Mutating a nanobody against a DUF4399 domain protein

The target was a DUF4399 domain-containing protein from Gammaproteobacteria, possibly just one domain of it. The site combined strand residues, including a stretch of glutamate, threonine, valine and leucine, with neighbouring loops. The binder was a 118-residue nanobody. All structures and binding effects described here were predicted by computer, and none was measured in a lab.

Target sequence: MKHSLLIKTLFAATLGLMFSLSSYAYGHAHVSIAYPKDGAVVQSPVVVKFSLEGMTLAPAGTGGPNSGHHHLIVDGELPDLKKPMGGSVTHFGKAQSETVLELAPGKHTLQLILGDKTHTPHMEPVISKKITITVK

Starting nanobody: QVQLVEYGGGSVQAGGYLRLSCVASGSISSINSIGWYRQAPGKERELVASIKRDGIINYADSVKGRFTISRDNAKNTVYLQMNSLKPEDTAVYYCAALIKGRDYVVYWGQGTQVTVSS

Backbone model:
Amino acid sequence: MKHSLLIKTLFAATLGLMFSLSSYAYGHAHVSIAYPKDGAVVQSPVVVKFSLEGMTLAPAGTGGPNSGHHHLIVDGELPDLKKPMGGSVTHFGKAQSETVLELAPGKHTLQLILGDKTHTPHMEPVISKKITITVK
Amino acid sequence: QVQLVEYGGGSVQAGGYLRLSCVASGSISSINSIGWYRQAPGKERELVASIKRDGIINYADSVKGRFTISRDNAKNTVYLQMNSLKPEDTAVYYCAALIKGRDYVVYWGQGTQVTVSS
């Protein structure tokens, strides 16, 4: 009896901790450019891979509050975070996690931002670090 | 929508050759460029060769002088002639078509295995 109660208490405590950690992770989306790496020297067309955690990837016009799709800022600054994103960013509205970019030779910056089903950045914006690559 | 089907993969000894074909169908008039990419186990997918609508061709440094990309518009087919094959060329080869519209879209084929034994 006493041994069984202690085991249940310890298991419940560890499960509660894992649940709390999982809830925190799900409530904080993170996006990055998984490839290429910052500072990479590449040839065009450039293979680019996206990584999204803590948010469901869904096509434009679909999905719930914690869902979105990738938008890519090439050689630019963040758009207005309160408005639907327009032609200043590249849209990946079919829920792609990978693409191929045709870029001119020279240095380029890449940065990801998630948009909701209307192409609008989320209330809590999901934005990657900006990376710089050199296209040969 | 664009569909891509790769043909011509297989096994060959080092020094041998293969010719890959990528047959495109669907909305092919919208394709801005088409090319070959490869992925070896445990590695990132990488450019092999591409050809733009305007005819500009790009090759990865590792294949220059050995591989040739070409296009037959009558057959909607892009070829990759692979000569002087090395074990390091072993990978799944993917055809990809880039379309630049309101959305930026890349269509991928399912891939074809190329195996080069020493």

Numbering is sequential along each chain and follows no antibody scheme. At the start, the binder's CDR3 lay against target residues from Thr90 to Glu102, while its framework and CDR2 reached Tyr35, Gln43, Pro45, Val47 and Lys49, among others. A script chose the mutations, and each step was built on and compared with the best design so far, the incumbent.

The first step, Asp103Ile in CDR3, left the binder's predicted hold on the target looser. The aspartate had only grazed target His91 and Gly93, and the isoleucine grazed just His91. Next door, binder Tyr104 lost its backbone hydrogen bonds to target His91 and Gln96, and binder Lys52 lost contact with target Glu102. The branched side chain may have disturbed the lie of the loop.

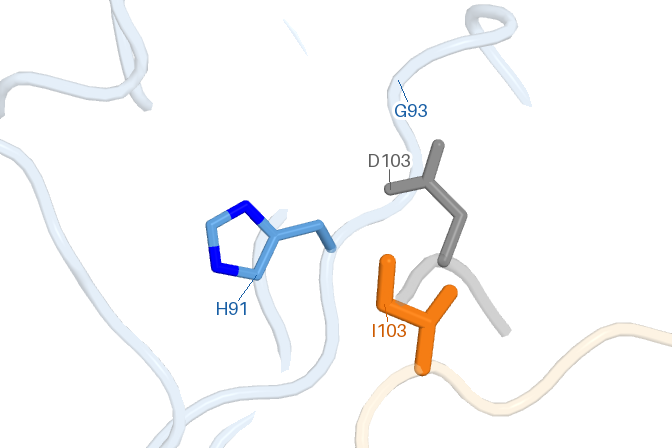
Asp103Ile near target His91 and Gly93, with the old side chain in gray, the new one in orange and target residues in blue. Here and below, any dashes link polar atoms that lie close in one sampled model; only those that persist from model to model count as bonds in the text.

Modelling Ser33Arg in CDR1 suggested much poorer binding. The serine had hydrogen-bonded to target Glu102. Arginine formed a salt bridge with that glutamate and touched target Pro45, but binder Lys52 lost its own contact with the glutamate. A long side chain probably crowded a spot that other binder residues already shared.

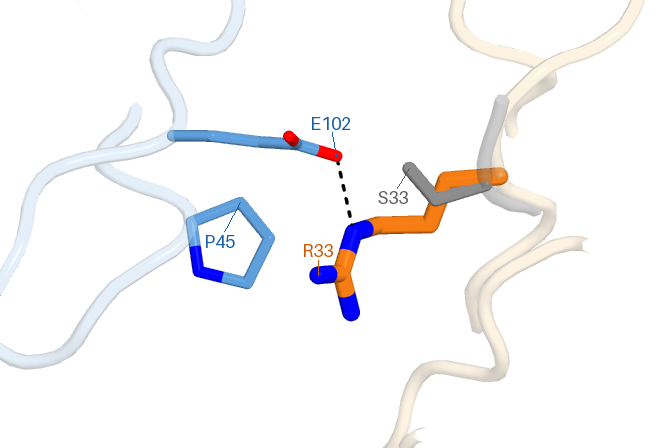
Ser33Arg with target Pro45 and Glu102.

Against the incumbent, the Val106Ser variant ranked far lower for predicted binding. This CDR3 valine had rested on Thr99 and Val100 in the target strand. With serine, the complex could not be modelled reliably, so its new contacts were unknown. A small hydroxyl side chain was presumably a poor replacement for that nonpolar cover.

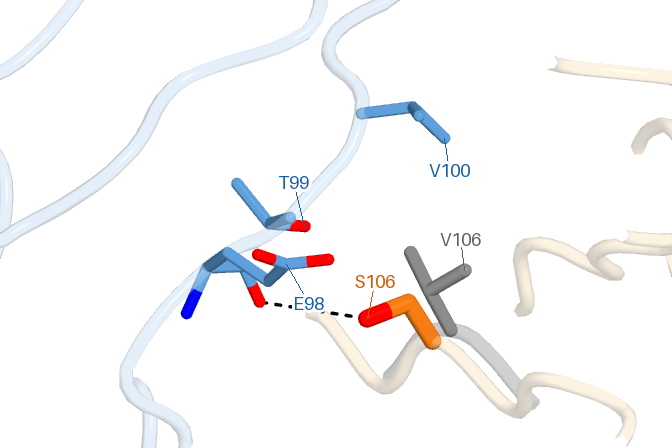
Val106Ser beside target Glu98, Thr99 and Val100.

The Tyr104Phe variant was expected to associate far less readily than the incumbent. The CDR3 tyrosine had nestled against target Thr90, Phe92 and Leu101 and hydrogen-bonded through its side chain to the backbone of target Val100. No trustworthy binding arrangement emerged for phenylalanine. Since the two differ only by a hydroxyl, that polar anchor was the likely loss.

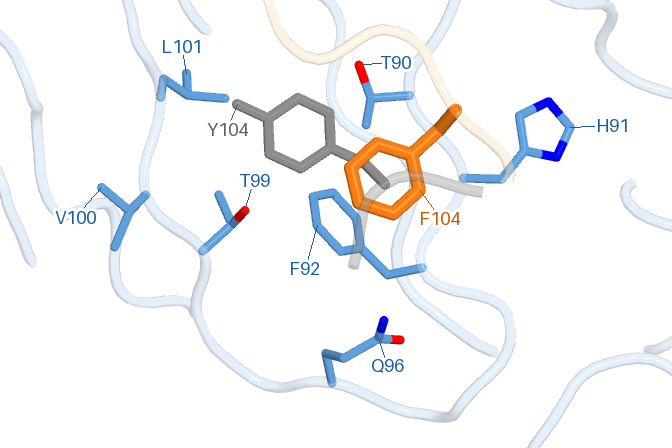
Tyr104Phe among target Thr90, His91, Phe92, Gln96, Val100 and Leu101.

Next came Lys52Tyr in CDR2, which sharply worsened computed binding. The lysine had lain against target Glu102, and the variant's position on the target was uncertain. Tyrosine removed a positive charge near that carboxylate and added a rigid ring, and either change could have been responsible.

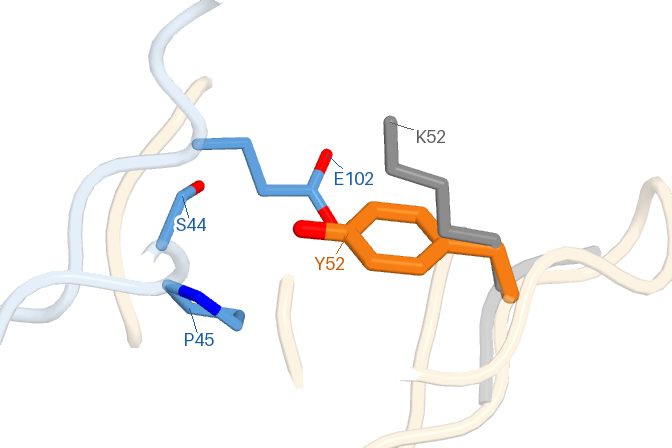
Lys52Tyr laid onto the earlier design's pose, with target Ser44, Pro45 and Glu102.

For predicted binding, Ser33Lys was strongly detrimental. In principle lysine could have replaced the serine's hydrogen bond to target Glu102 with a salt bridge, but no dependable complex was obtained. As with arginine, a complementary charge apparently did not make up for the extra length.

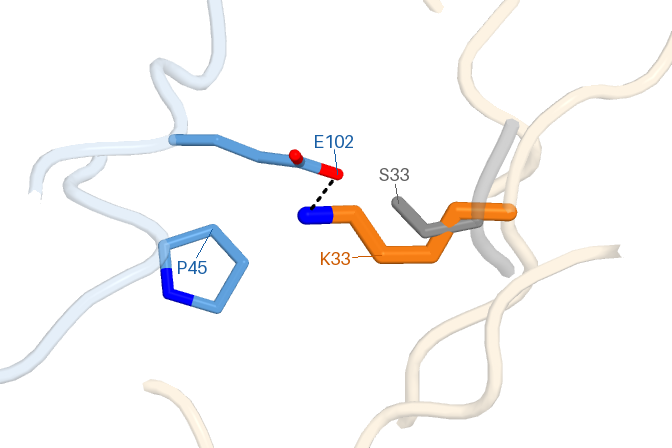
Ser33Lys next to target Pro45 and Glu102.

Ser33Asp left the modelled grip much looser than the incumbent's, with no clear placement on the target. Aspartate is short, so length was a less likely problem here. It put a negative charge where serine had bonded to target Glu102, which made repulsion a reasonable inference.

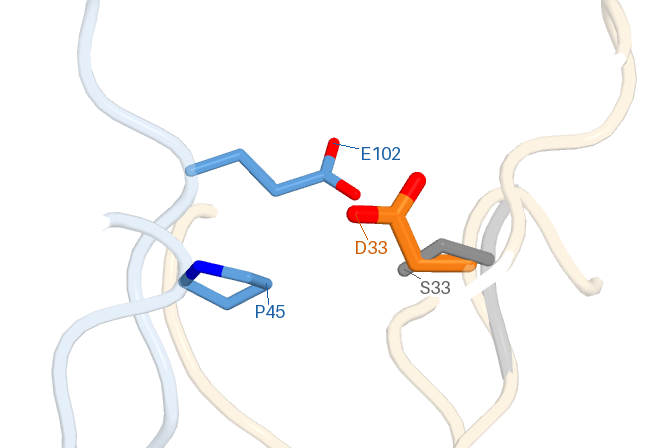
Ser33Asp superimposed on the earlier design's pose, near target Pro45 and Glu102.

The calculation for Ser33Glu pointed to much poorer binding, and again the binder could not be placed with confidence. Compared with the serine that bonded to target Glu102, glutamate was both longer and negatively charged, so it plausibly combined crowding with repulsion.

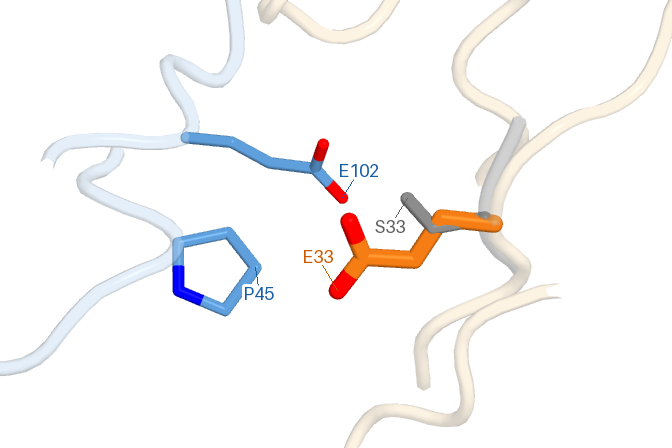
Ser33Glu shown in the earlier design's pose, with target Pro45 and Glu102.

The Val105Ile variant ranked higher than the incumbent for predicted binding and took its place. Both the old and the new CDR3 side chain leaned on target Lys94. Lysine has a long hydrocarbon stem, and isoleucine's extra carbon may have covered it better while keeping valine's branched shape. With the partner unchanged, the contacts alone did not settle the reason.

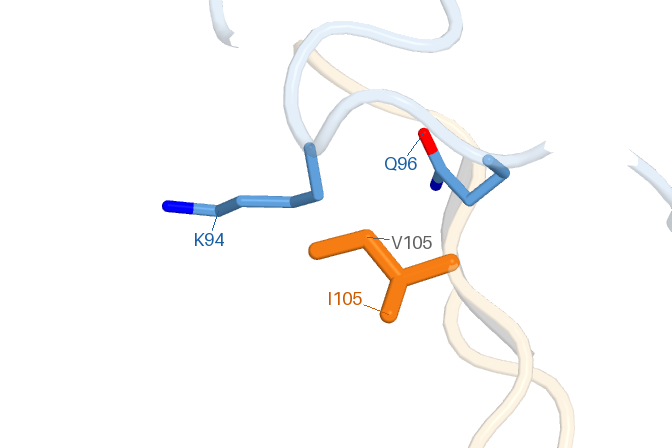
Val105Ile alongside target Lys94 and Gln96.

On that new background, Leu98Ile was expected to associate much less readily. The CDR3 leucine had pressed against target Glu102, whereas the isoleucine variant gave no reliable complex. These residues are isomers, so shape was the probable issue: branching closer to the backbone could have spoiled the fit or shifted the base of the loop.

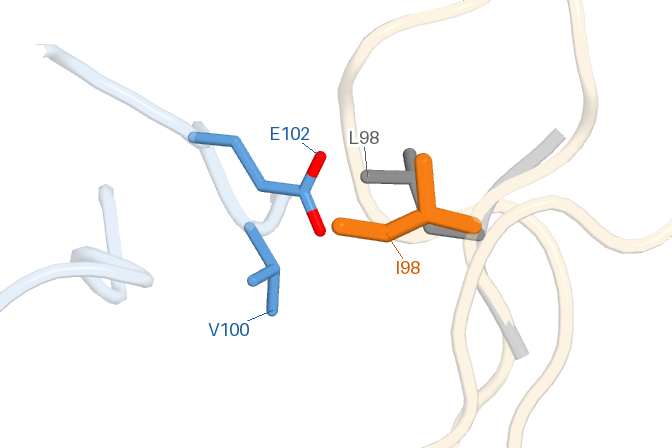
Leu98Ile overlaid on the earlier design's pose, with target Val100 and Glu102.

Then came Asp103Leu, which greatly worsened predicted binding. In the incumbent of that time, the aspartate hydrogen-bonded to the backbone of target Gly93. Leucine's side chain cannot make that bond, and the variant's binding mode remained unresolved. Together with the isoleucine result, this suggested that the position suited a polar residue better than an aliphatic one.

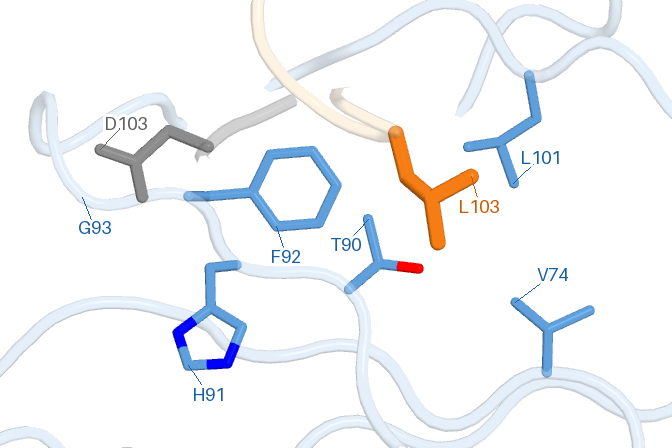
Asp103Leu laid onto the earlier design's pose, with target Thr90, His91, Phe92 and Gly93.

Tyr104Phe, now made alongside Ile105, was highly detrimental in the model, and this time the contacts could be read. Phenylalanine kept the ring contacts with target Thr90, Phe92 and Leu101, and its backbone still bonded to target His91 and Gln96. What disappeared was the tyrosine's hydrogen bonding to the backbone of target Val100 and Glu102. That was good evidence that the hydroxyl mattered even with the ring in place.

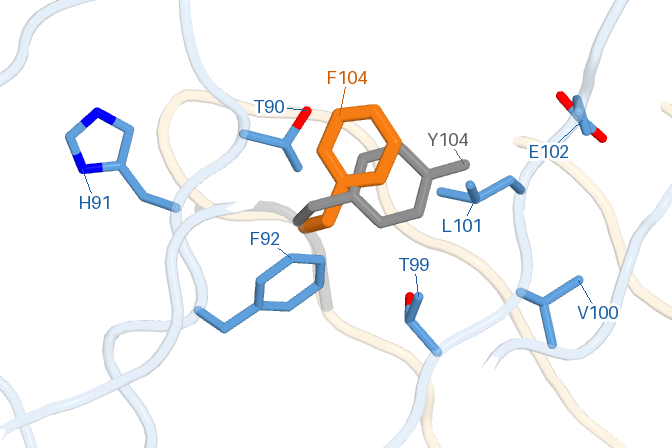
Tyr104Phe surrounded by target Thr90, His91, Phe92, Val100, Leu101 and Glu102.

Ser33Arg on the Ile105 background left the computed hold far looser. Arginine again traded the serine's hydrogen bond for a salt bridge with target Glu102 and touched target Pro45. Binder Lys52 also gained a salt bridge to the glutamate. However, binder Lys100 lost both its salt bridge and its packing there, and binder Leu98 shifted from the glutamate to target Val100. The new ion pairs seemed to come at the expense of CDR3's fit.

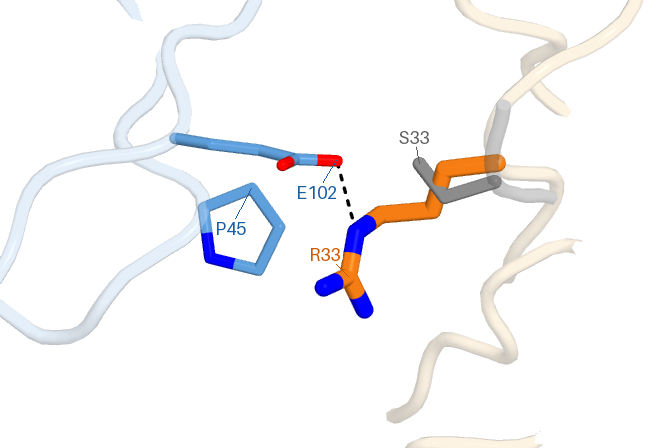
Ser33Arg facing target Pro45 and Glu102.

Modelling Ser33Asn suggested roughly unchanged binding, and the incumbent kept its serine. Asparagine preserved the hydrogen bond to target Glu102 and added some packing against it. This fitted the idea that the position accepted a compact, uncharged hydrogen-bond donor, though the extra contact brought no evident benefit.

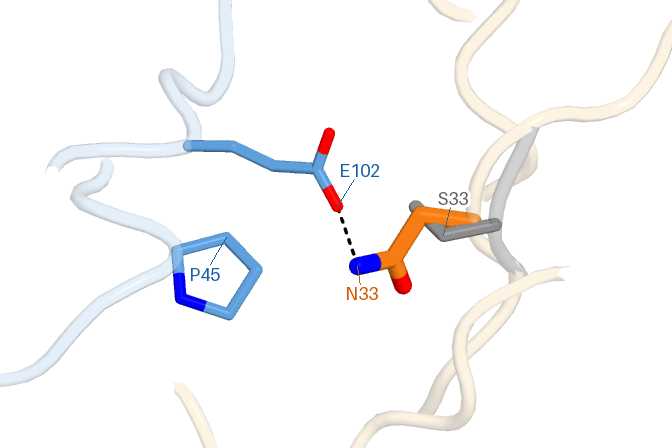
Ser33Asn close to target Pro45 and Glu102.

The Arg102Trp variant ranked above the incumbent for predicted binding and was carried forward with Ile105. The binder's arginine in CDR3 had only brushed target His91. Tryptophan settled against both His91 and Gly86 in the target's loop. A broad, flat ring can lie on a histidine and on the exposed backbone of a glycine, which probably turned a marginal contact into a useful one.

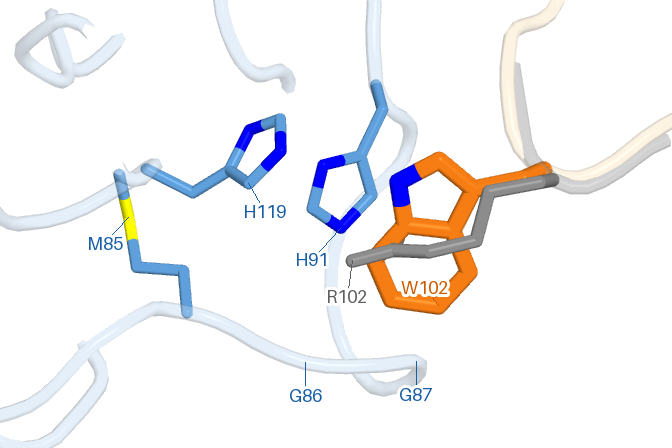
Arg102Trp with target Met85, Gly86, Gly87, His91 and His119.

With Trp102 and Ile105 present, the Leu98Ile variant was predicted to associate far less readily than the incumbent. The leucine's contact with target Glu102 again gave way to a complex too uncertain to interpret. The same result on a second background strengthened the inference that leucine's particular shape was needed.

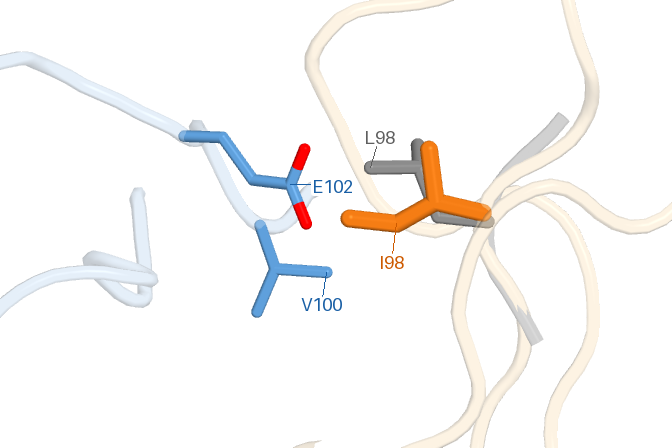
Leu98Ile placed in the earlier design's pose, near target Val100 and Glu102.

Next was Ile99Asn in CDR3, which markedly worsened modelled binding. Neither side chain made lasting contact with the target, but other residues were affected. Binder Lys100 lost its salt bridge and packing with target Glu102, binder Asp61 stopped packing against target Gln43, and binder Leu98 picked up target Val100. The isoleucine may have supported the loop from within, in a way that polar asparagine could not.

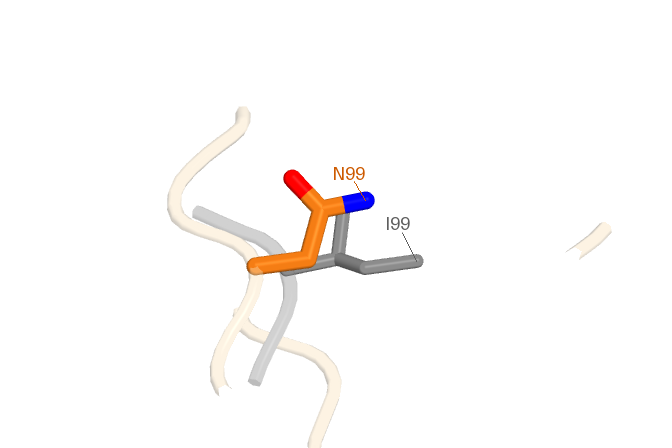
Ile99Asn, with no target residue near enough to draw.

For predicted binding, Ile31Leu in CDR1 was beneficial, and it joined the incumbent. Neither residue touched the target consistently. The only change elsewhere was that binder Lys100 no longer packed against target Glu102, although their salt bridge survived. The contacts did not explain the gain, and an effect on the binder's own loop packing was only a guess.

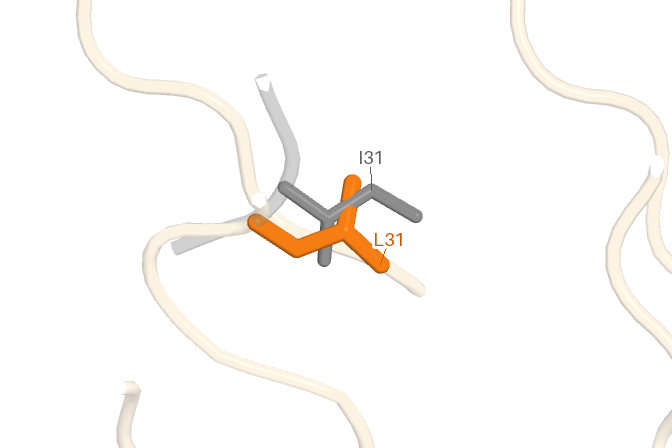
Ile31Leu, with no target residue within drawing range.

The best design overall was Ile31Leu/Arg102Trp/Val105Ile. It ranked far above the starting nanobody for predicted binding, and its interface was modelled with confidence.

Final nanobody: QVQLVEYGGGSVQAGGYLRLSCVASGSISSLNSIGWYRQAPGKERELVASIKRDGIINYADSVKGRFTISRDNAKNTVYLQMNSLKPEDTAVYYCAALIKGWDYIVYWGQGTQVTVSS

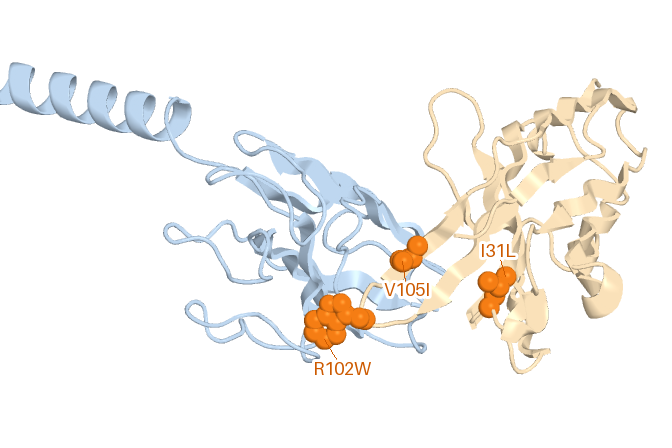
The whole final complex, with the target in pale blue, the binder in pale orange and the side chains that differ from the start as orange spheres.

Taken together, the predictions favored a CDR3 that combined nonpolar packing with hydrogen bonds to the target's backbone. Binder Tyr104 did both, and needed its hydroxyl to reach the backbone of target Val100 and Glu102. Around it, the preferred binder residues were a large aromatic at 102 against target Gly86 and His91, aspartate at 103 by target Gly93, isoleucine at 105 on target Lys94, and valine at 106 on target Thr99 and Val100.

Target Glu102 was the other focus. The models favored a small neutral donor, serine or asparagine, at binder position 33, with Lys52, Leu98 and Lys100 also gathered around the glutamate. Away from the target, they preferred leucine at binder position 31 and isoleucine at 99. The framework added hydrophobic contacts through Tyr37, Leu47 and Trp108, plus salt bridges from Glu44, Arg45 and Asp61 to target Lys49, Glu98 and Lys136 respectively, though none of these was tested by mutation.

On the binder, the predictions argued against a charge of either sign at 33, tyrosine at 52, isoleucine at 98, aliphatic residues at 103, phenylalanine at 104, and small polar replacements at 99 or 106. They favored extending nonpolar contact along CDR3 while leaving its hydrogen bonds and the salt bridge to target Glu102 intact.